# Side-chain edits in a minibinder against a bacterial aldehyde-activating protein

This site on a bacterial aldehyde-activating protein poses a mixed chemical problem. Its strands and loops place positively charged arginines beside nonpolar side chains and exposed backbone, and a 74-residue helical minibinder has to accommodate all three. Every structure and binding effect described here is computed, and none is measured.

Target sequence: MQRTASCGCRRLRLTLSGEPRRVYLCACSECRRATGSVFAHRAIFPESAIVATRGESSVWRRRSDAGRWIEQVFCPGCGGLVFMRAQAMPGAISVSVGSFADPGFPPPAAIHNQSHQPDWYCLADNVAKN

Starting binder sequence: QEPITGADAAELRRKLAEARRIRAGADENDHDIVFMIDFLIELLKRGLIPGNEAITKTSVAFARRIYNFVVAPQ

The predicted pose of the binder on its target:
Amino acid sequence: MQRTASCGCRRLRLTLSGEPRRVYLCACSECRRATGSVFAHRAIFPESAIVATRGESSVWRRRSDAGRWIEQVFCPGCGGLVFMRAQAMPGAISVSVGSFADPGFPPPAAIHNQSHQPDWYCLADNVAKN
Amino acid sequence: QEPITGADAAELRRKLAEARRIRAGADENDHDIVFMIDFLIELLKRGLIPGNEAITKTSVAFARRIYNFVVAPQ
């Protein structure tokens, strides 16, 4: 099975084969700022799952709280953040689930930094709280 | 991509036991490490489910790269 993630203007596109190895949410402050939402919603794939990458991209390299590099890859035209790489995730990419625009995408297995989750929403009981 | 064999399953079980040991001793303040150990444990557990095509020889290599980071984080 193949899925394509894209930015809002559809110029930056990432096509992947196979299922995501993990789907997760993260509610920490940096993830909120990086995505402009109350949590980041990401899917991890091995780099070997990449079938194609199309369009121009820009990269913002930042550090995690532990000091490891993170590279966020976004469309220079519309600003859409499509995926990231990280020092802590060797051989993997983490793809913005919203970029697939697929209501049938596999659900998250866990939320990280759950203590930062605001009170006005809840998650299904099978989502682990980390 | 080839399915996991019995020999590979034994290796997955051994690595799962080691990953659980590492998790027990992990620095809870290094969120990168905790996240990746938990992910590794999830991957290894899924590889032991009979008939699960999510784990192949390529997936073992992927899990091994994550294991190597967890053991000696940079």

Each design is compared with the working design, the best binder up to that point.

## I33Q and F62L

The I33Q/F62L variant is predicted to bind less strongly than the starting binder. In helix 2, Q33 only grazes target R68, against which isoleucine rested. In helix 3, L62 keeps target P46 and A92 but exchanges R21 for G91. The binder also shifts, and its M36 and F69 lose contacts. Neither edit can be blamed alone, and both are dropped.

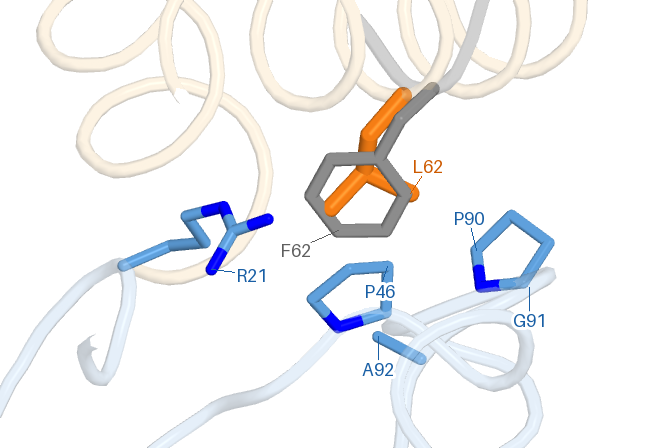
F62L, with the old side chain in gray, the new one in orange and target R21, P46, P90, G91 and A92 in blue. Dashes in these pictures mark polar contacts in a single prediction; a bond that most other predictions lack is treated as absent in the text.

## E42D and Q74E

After E42D and Q74E, the predicted affinity is about the same. The shorter D42 in helix 2 retains the salt bridge to target R22 but loses the packing. At the binder's C-terminus, E74 gives up backbone hydrogen bonds to target R68 and Q87, which suggests that these contribute little. Neither edit is kept.

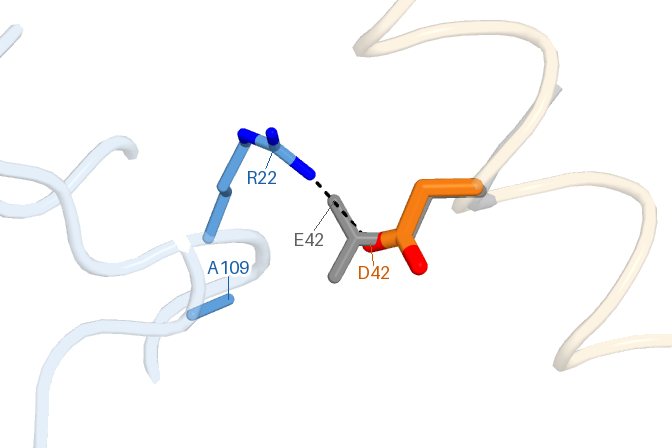
E42D beside target R22 and A109.

## M36S and L43E

If M36S and L43E are introduced, the computed verdict is a large improvement in binding. Both lie in helix 2. M36 lay against target A88 and M89, whereas S36 hydrogen-bonds to the A88 backbone. Binder F35 and F39 now reach target M89, perhaps because serine leaves them room. L43 hardly met target R21, but E43 lies along it and forms a salt bridge, while binder E42 loses its bridge to target R22. The credit cannot be divided here, and both edits enter the working design.

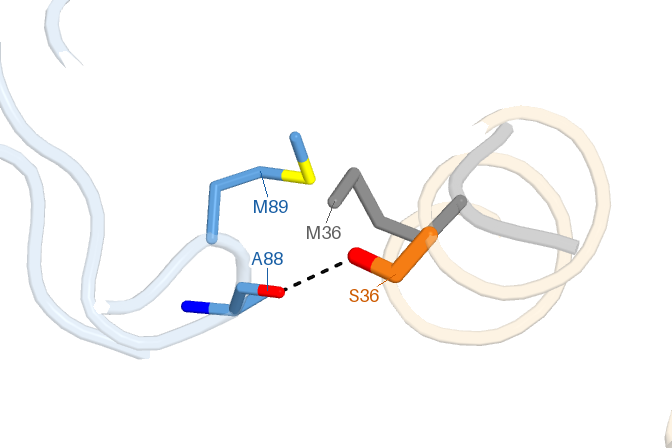
M36S beside target A88 and M89.

## D30E and F62Y

With D30E and F62Y on the binder, modelled affinity falls far below that of the working design. The loop residue E30 preserves the salt bridge to target R68. Y62 stays against target P46 and A92 but loses G91, and binder D32 and F69 lose target A66 and R68, respectively. The added hydroxyl may suit this nonpolar patch poorly, or the longer acid may disturb the arginine. Both edits are discarded.

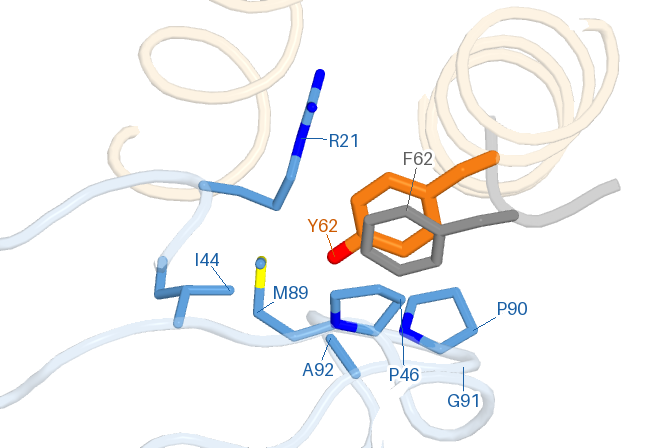
F62Y among target residues including P46, G91 and A92.

## D32E and F69A

Consider D32E with F69A: the expected affinity is greatly lowered. In helix 2, E32 keeps the hydrogen bond to target S64 and the salt bridge to R68, although it loses A66. In helix 3, F69 spanned target R68, A88 and P90, while alanine reaches only P90. Removal of the ring is a plausible cause, but the pair does not isolate it. The working design stands.

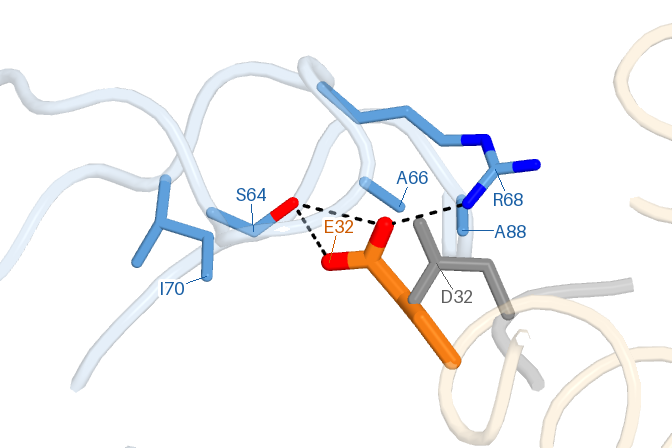
D32E near target S64, A66, R68, I70 and A88.

## R65H

The R65H variant seems, by prediction, to bind about as strongly as the working design. Histidine in helix 3 rests against target P90 and G91 just as arginine did, so the positive charge appears unnecessary. The edit is not adopted.

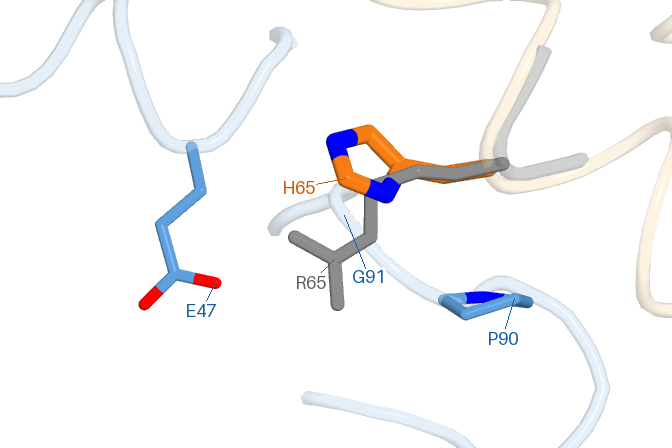
R65H beside target E47, P90 and G91.

## I33L and P73N

After I33L and P73N, the computed affinity is higher. Binder positions 33 in helix 2 and 73 in helix 3 only brush target R68, before and after, and binder D32 loses its contact with target A66. These contacts do not explain the gain. Both edits are carried forward.

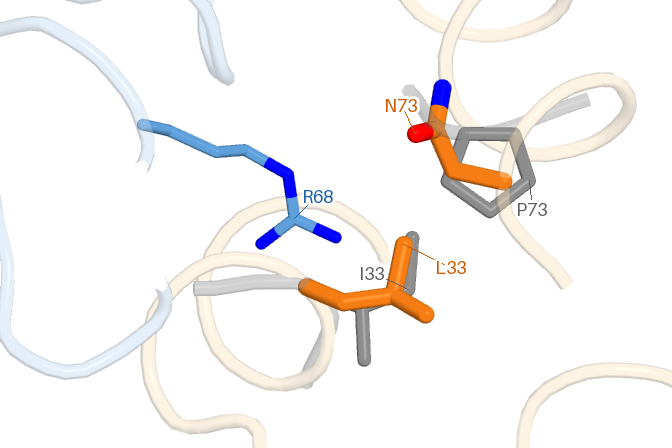
I33L and P73N with target R68.

## D32P

If D32P is introduced, binding is predicted to be impaired. D32 hydrogen-bonds to target S64, pairs with the charge of R68 and touches A88, whereas proline merely sits against S64. New contacts from binder D30, S36 and F69 apparently fail to make up for the carboxylate, and proline may also strain helix 2. Aspartate stays.

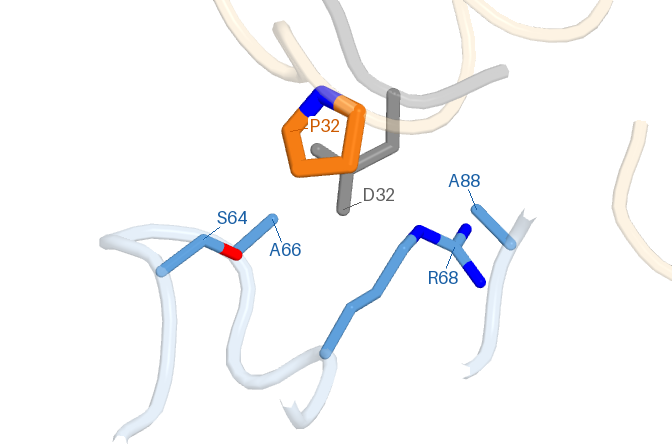
D32P near target S64, A66, R68 and A88.

## E43W

With E43W on the binder, predicted affinity decreases. Tryptophan lies against target R21 but cannot form the salt bridge that glutamate makes. This single edit suggests that the arginine is better served by an opposite charge than by a broad ring. Glutamate is retained.

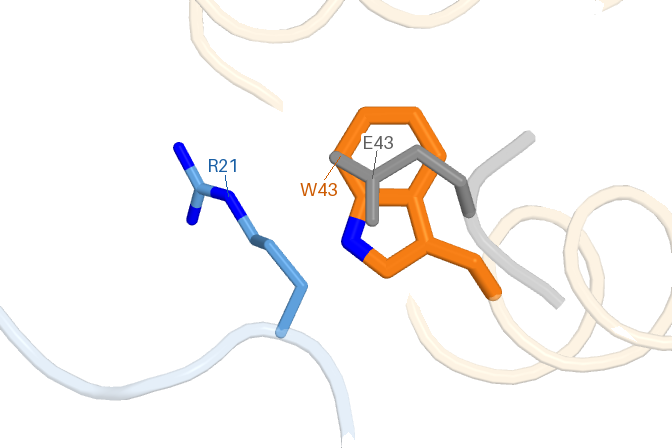
E43W beside target R21.

## F35L and S36Y

Consider F35L with S36Y: modelled affinity is sharply lowered. In helix 2, L35 keeps target Y24 and H112 but loses I44 and M89. Y36 covers target A88, M89 and P90, and its hydrogen bond goes to the backbone of P90 instead of A88. Binder F39 loses target R22 and M89, although binder H31 gains hydrogen bonds to target H112 and N113. A smaller residue at 35 and a bulkier one at 36 may each disrupt the nonpolar cluster around target M89. Neither is kept.

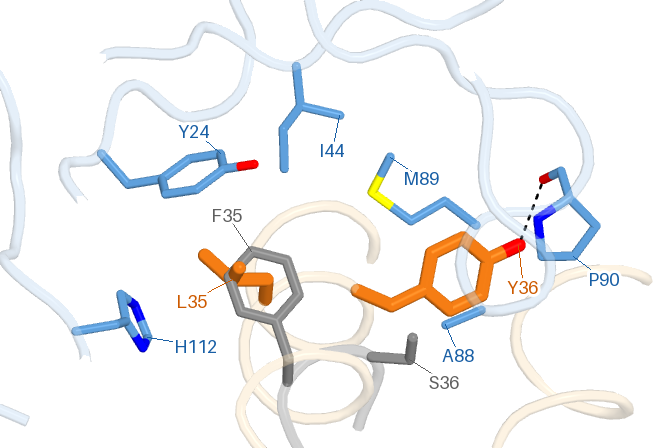
F35L and S36Y among target Y24, I44, A88, M89, P90 and H112.

## F35W

The F35W variant is expected to bind about as strongly as the working design. Tryptophan loses target H112 but holds Y24, I44 and M89, so a larger aromatic ring appears acceptable on this patch. The working design keeps phenylalanine.

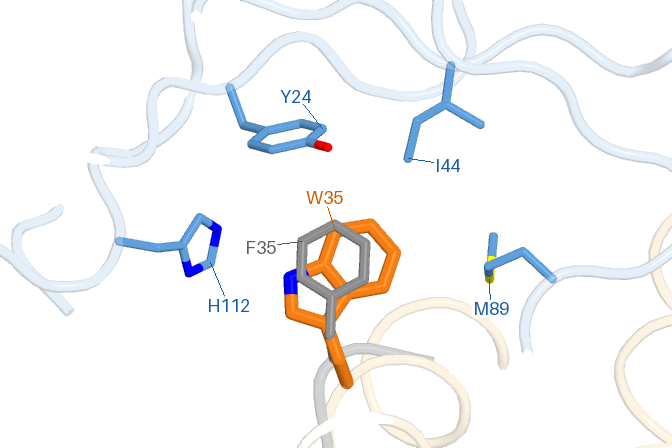
F35W among target Y24, I44, M89 and H112.

## F69V

After F69V, the predicted affinity is lower. Valine still meets target A88 and P90 but falls short of R68. The phenyl ring probably matters because it extends across to the arginine, and valine is also less suited to a helix. The edit is dropped.

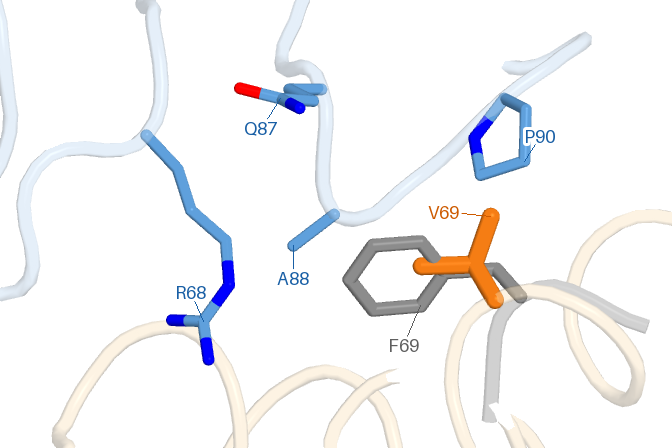
F69V near target R68, Q87, A88 and P90.

## R65I

If R65I is introduced, the computed verdict is essentially no change in binding. Arginine touches target G91 in the working design, while isoleucine touches the adjacent P90. As with histidine, side-chain identity seems to matter little here, and R65 remains.

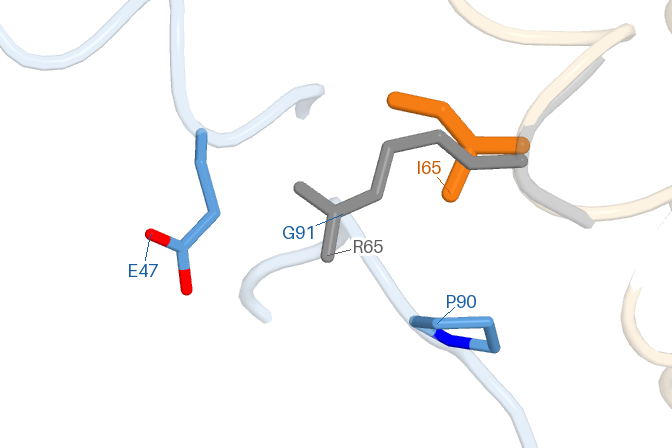
R65I beside target E47, P90 and G91.

## I55Y

With I55Y on the binder, predicted affinity increases. Neither residue at this loop position makes lasting contact with the target. Elsewhere, binder S59 loses a hydrogen bond to target R21, and binder R65 loses its packing against target G91. The contacts leave the gain unexplained, although an effect on the binder's own fold is possible. Y55 joins the working design.

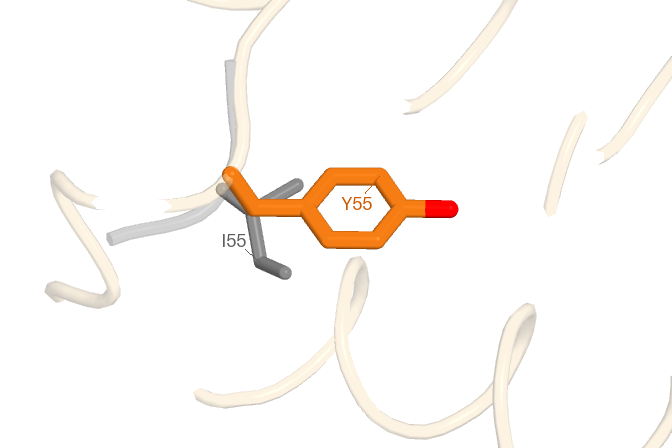
I55Y, with no target residue near enough to be drawn.

## F35V and F69D

Consider F35V with F69D: the expected affinity is lowered by a wide margin. V35 loses target I44 and M89, and D69 loses target R68 and A88, forming no salt bridge despite its charge. Binder H31 gains contacts with target C28 and N113, but these seem a poor substitute for the rings. Both edits are discarded.

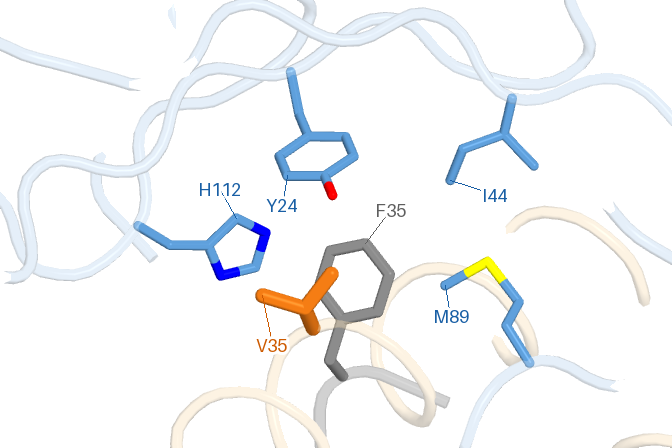
F35V among target Y24, I44, M89 and H112.

## S36A and R65A

The S36A/R65A variant is predicted to bind about as strongly as the working design. A36 gives up the hydrogen bond to the target A88 backbone and only skims A88 and M89. Binder position 65, already marginal, retains a faint contact with target P90. Small size may therefore matter more at position 36 than the hydroxyl does. Neither edit is adopted.

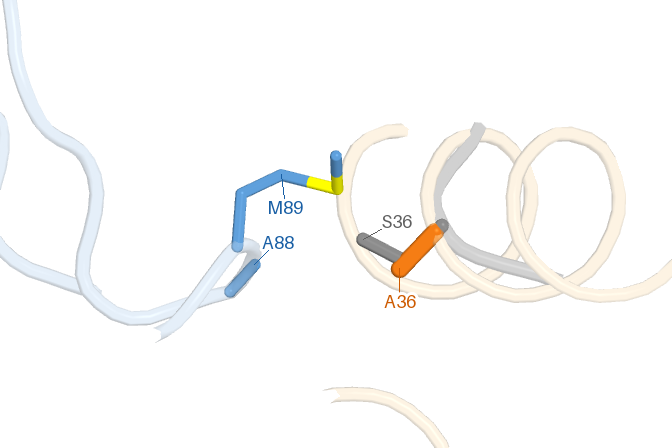
S36A beside target A88 and M89.

## I33L, M36S, L43E, I55Y and P73N together

The best design overall carries these five edits. It is predicted to bind far better than the starting binder, and its interface is modelled with confidence.

Final binder sequence: QEPITGADAAELRRKLAEARRIRAGADENDHDLVFSIDFLIEELKRGLIPGNEAYTKTSVAFARRIYNFVVANQ

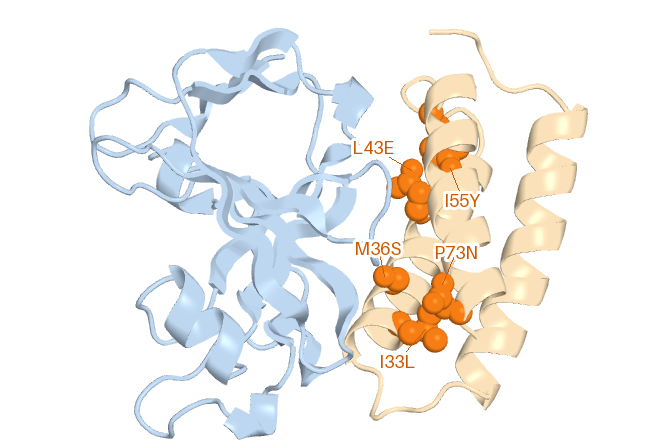
The whole final complex, with the target in pale blue, the binder in pale orange and the side chains that differ from the start as orange spheres.

## What the target asks of a binder

The predictions favor an aromatic core flanked by acids. Binder F35 and F39 cover target I44 and M89, with binder I66 also meeting M89. Binder F62 lies over target P46, G91 and A92, and binder F69 spans target R68, A88 and P90. Position 35 accepts tryptophan, while position 36 fares best with a small residue such as serine or alanine. Binder D30 and D32 pair with target R68, and binder E43 with target R21. Position 65 tolerates varied side chains, and the gains from Y55 and the L33/N73 pair have no clear source in the contacts.

The predictions disfavor replacing the acid at binder position 32 with proline, the acid at 43 with tryptophan, or the ring at 69 with a small side chain. On the weaker evidence of paired edits, they also argue against smaller aliphatic residues at 35, bulk at 36, and leucine or tyrosine at 62.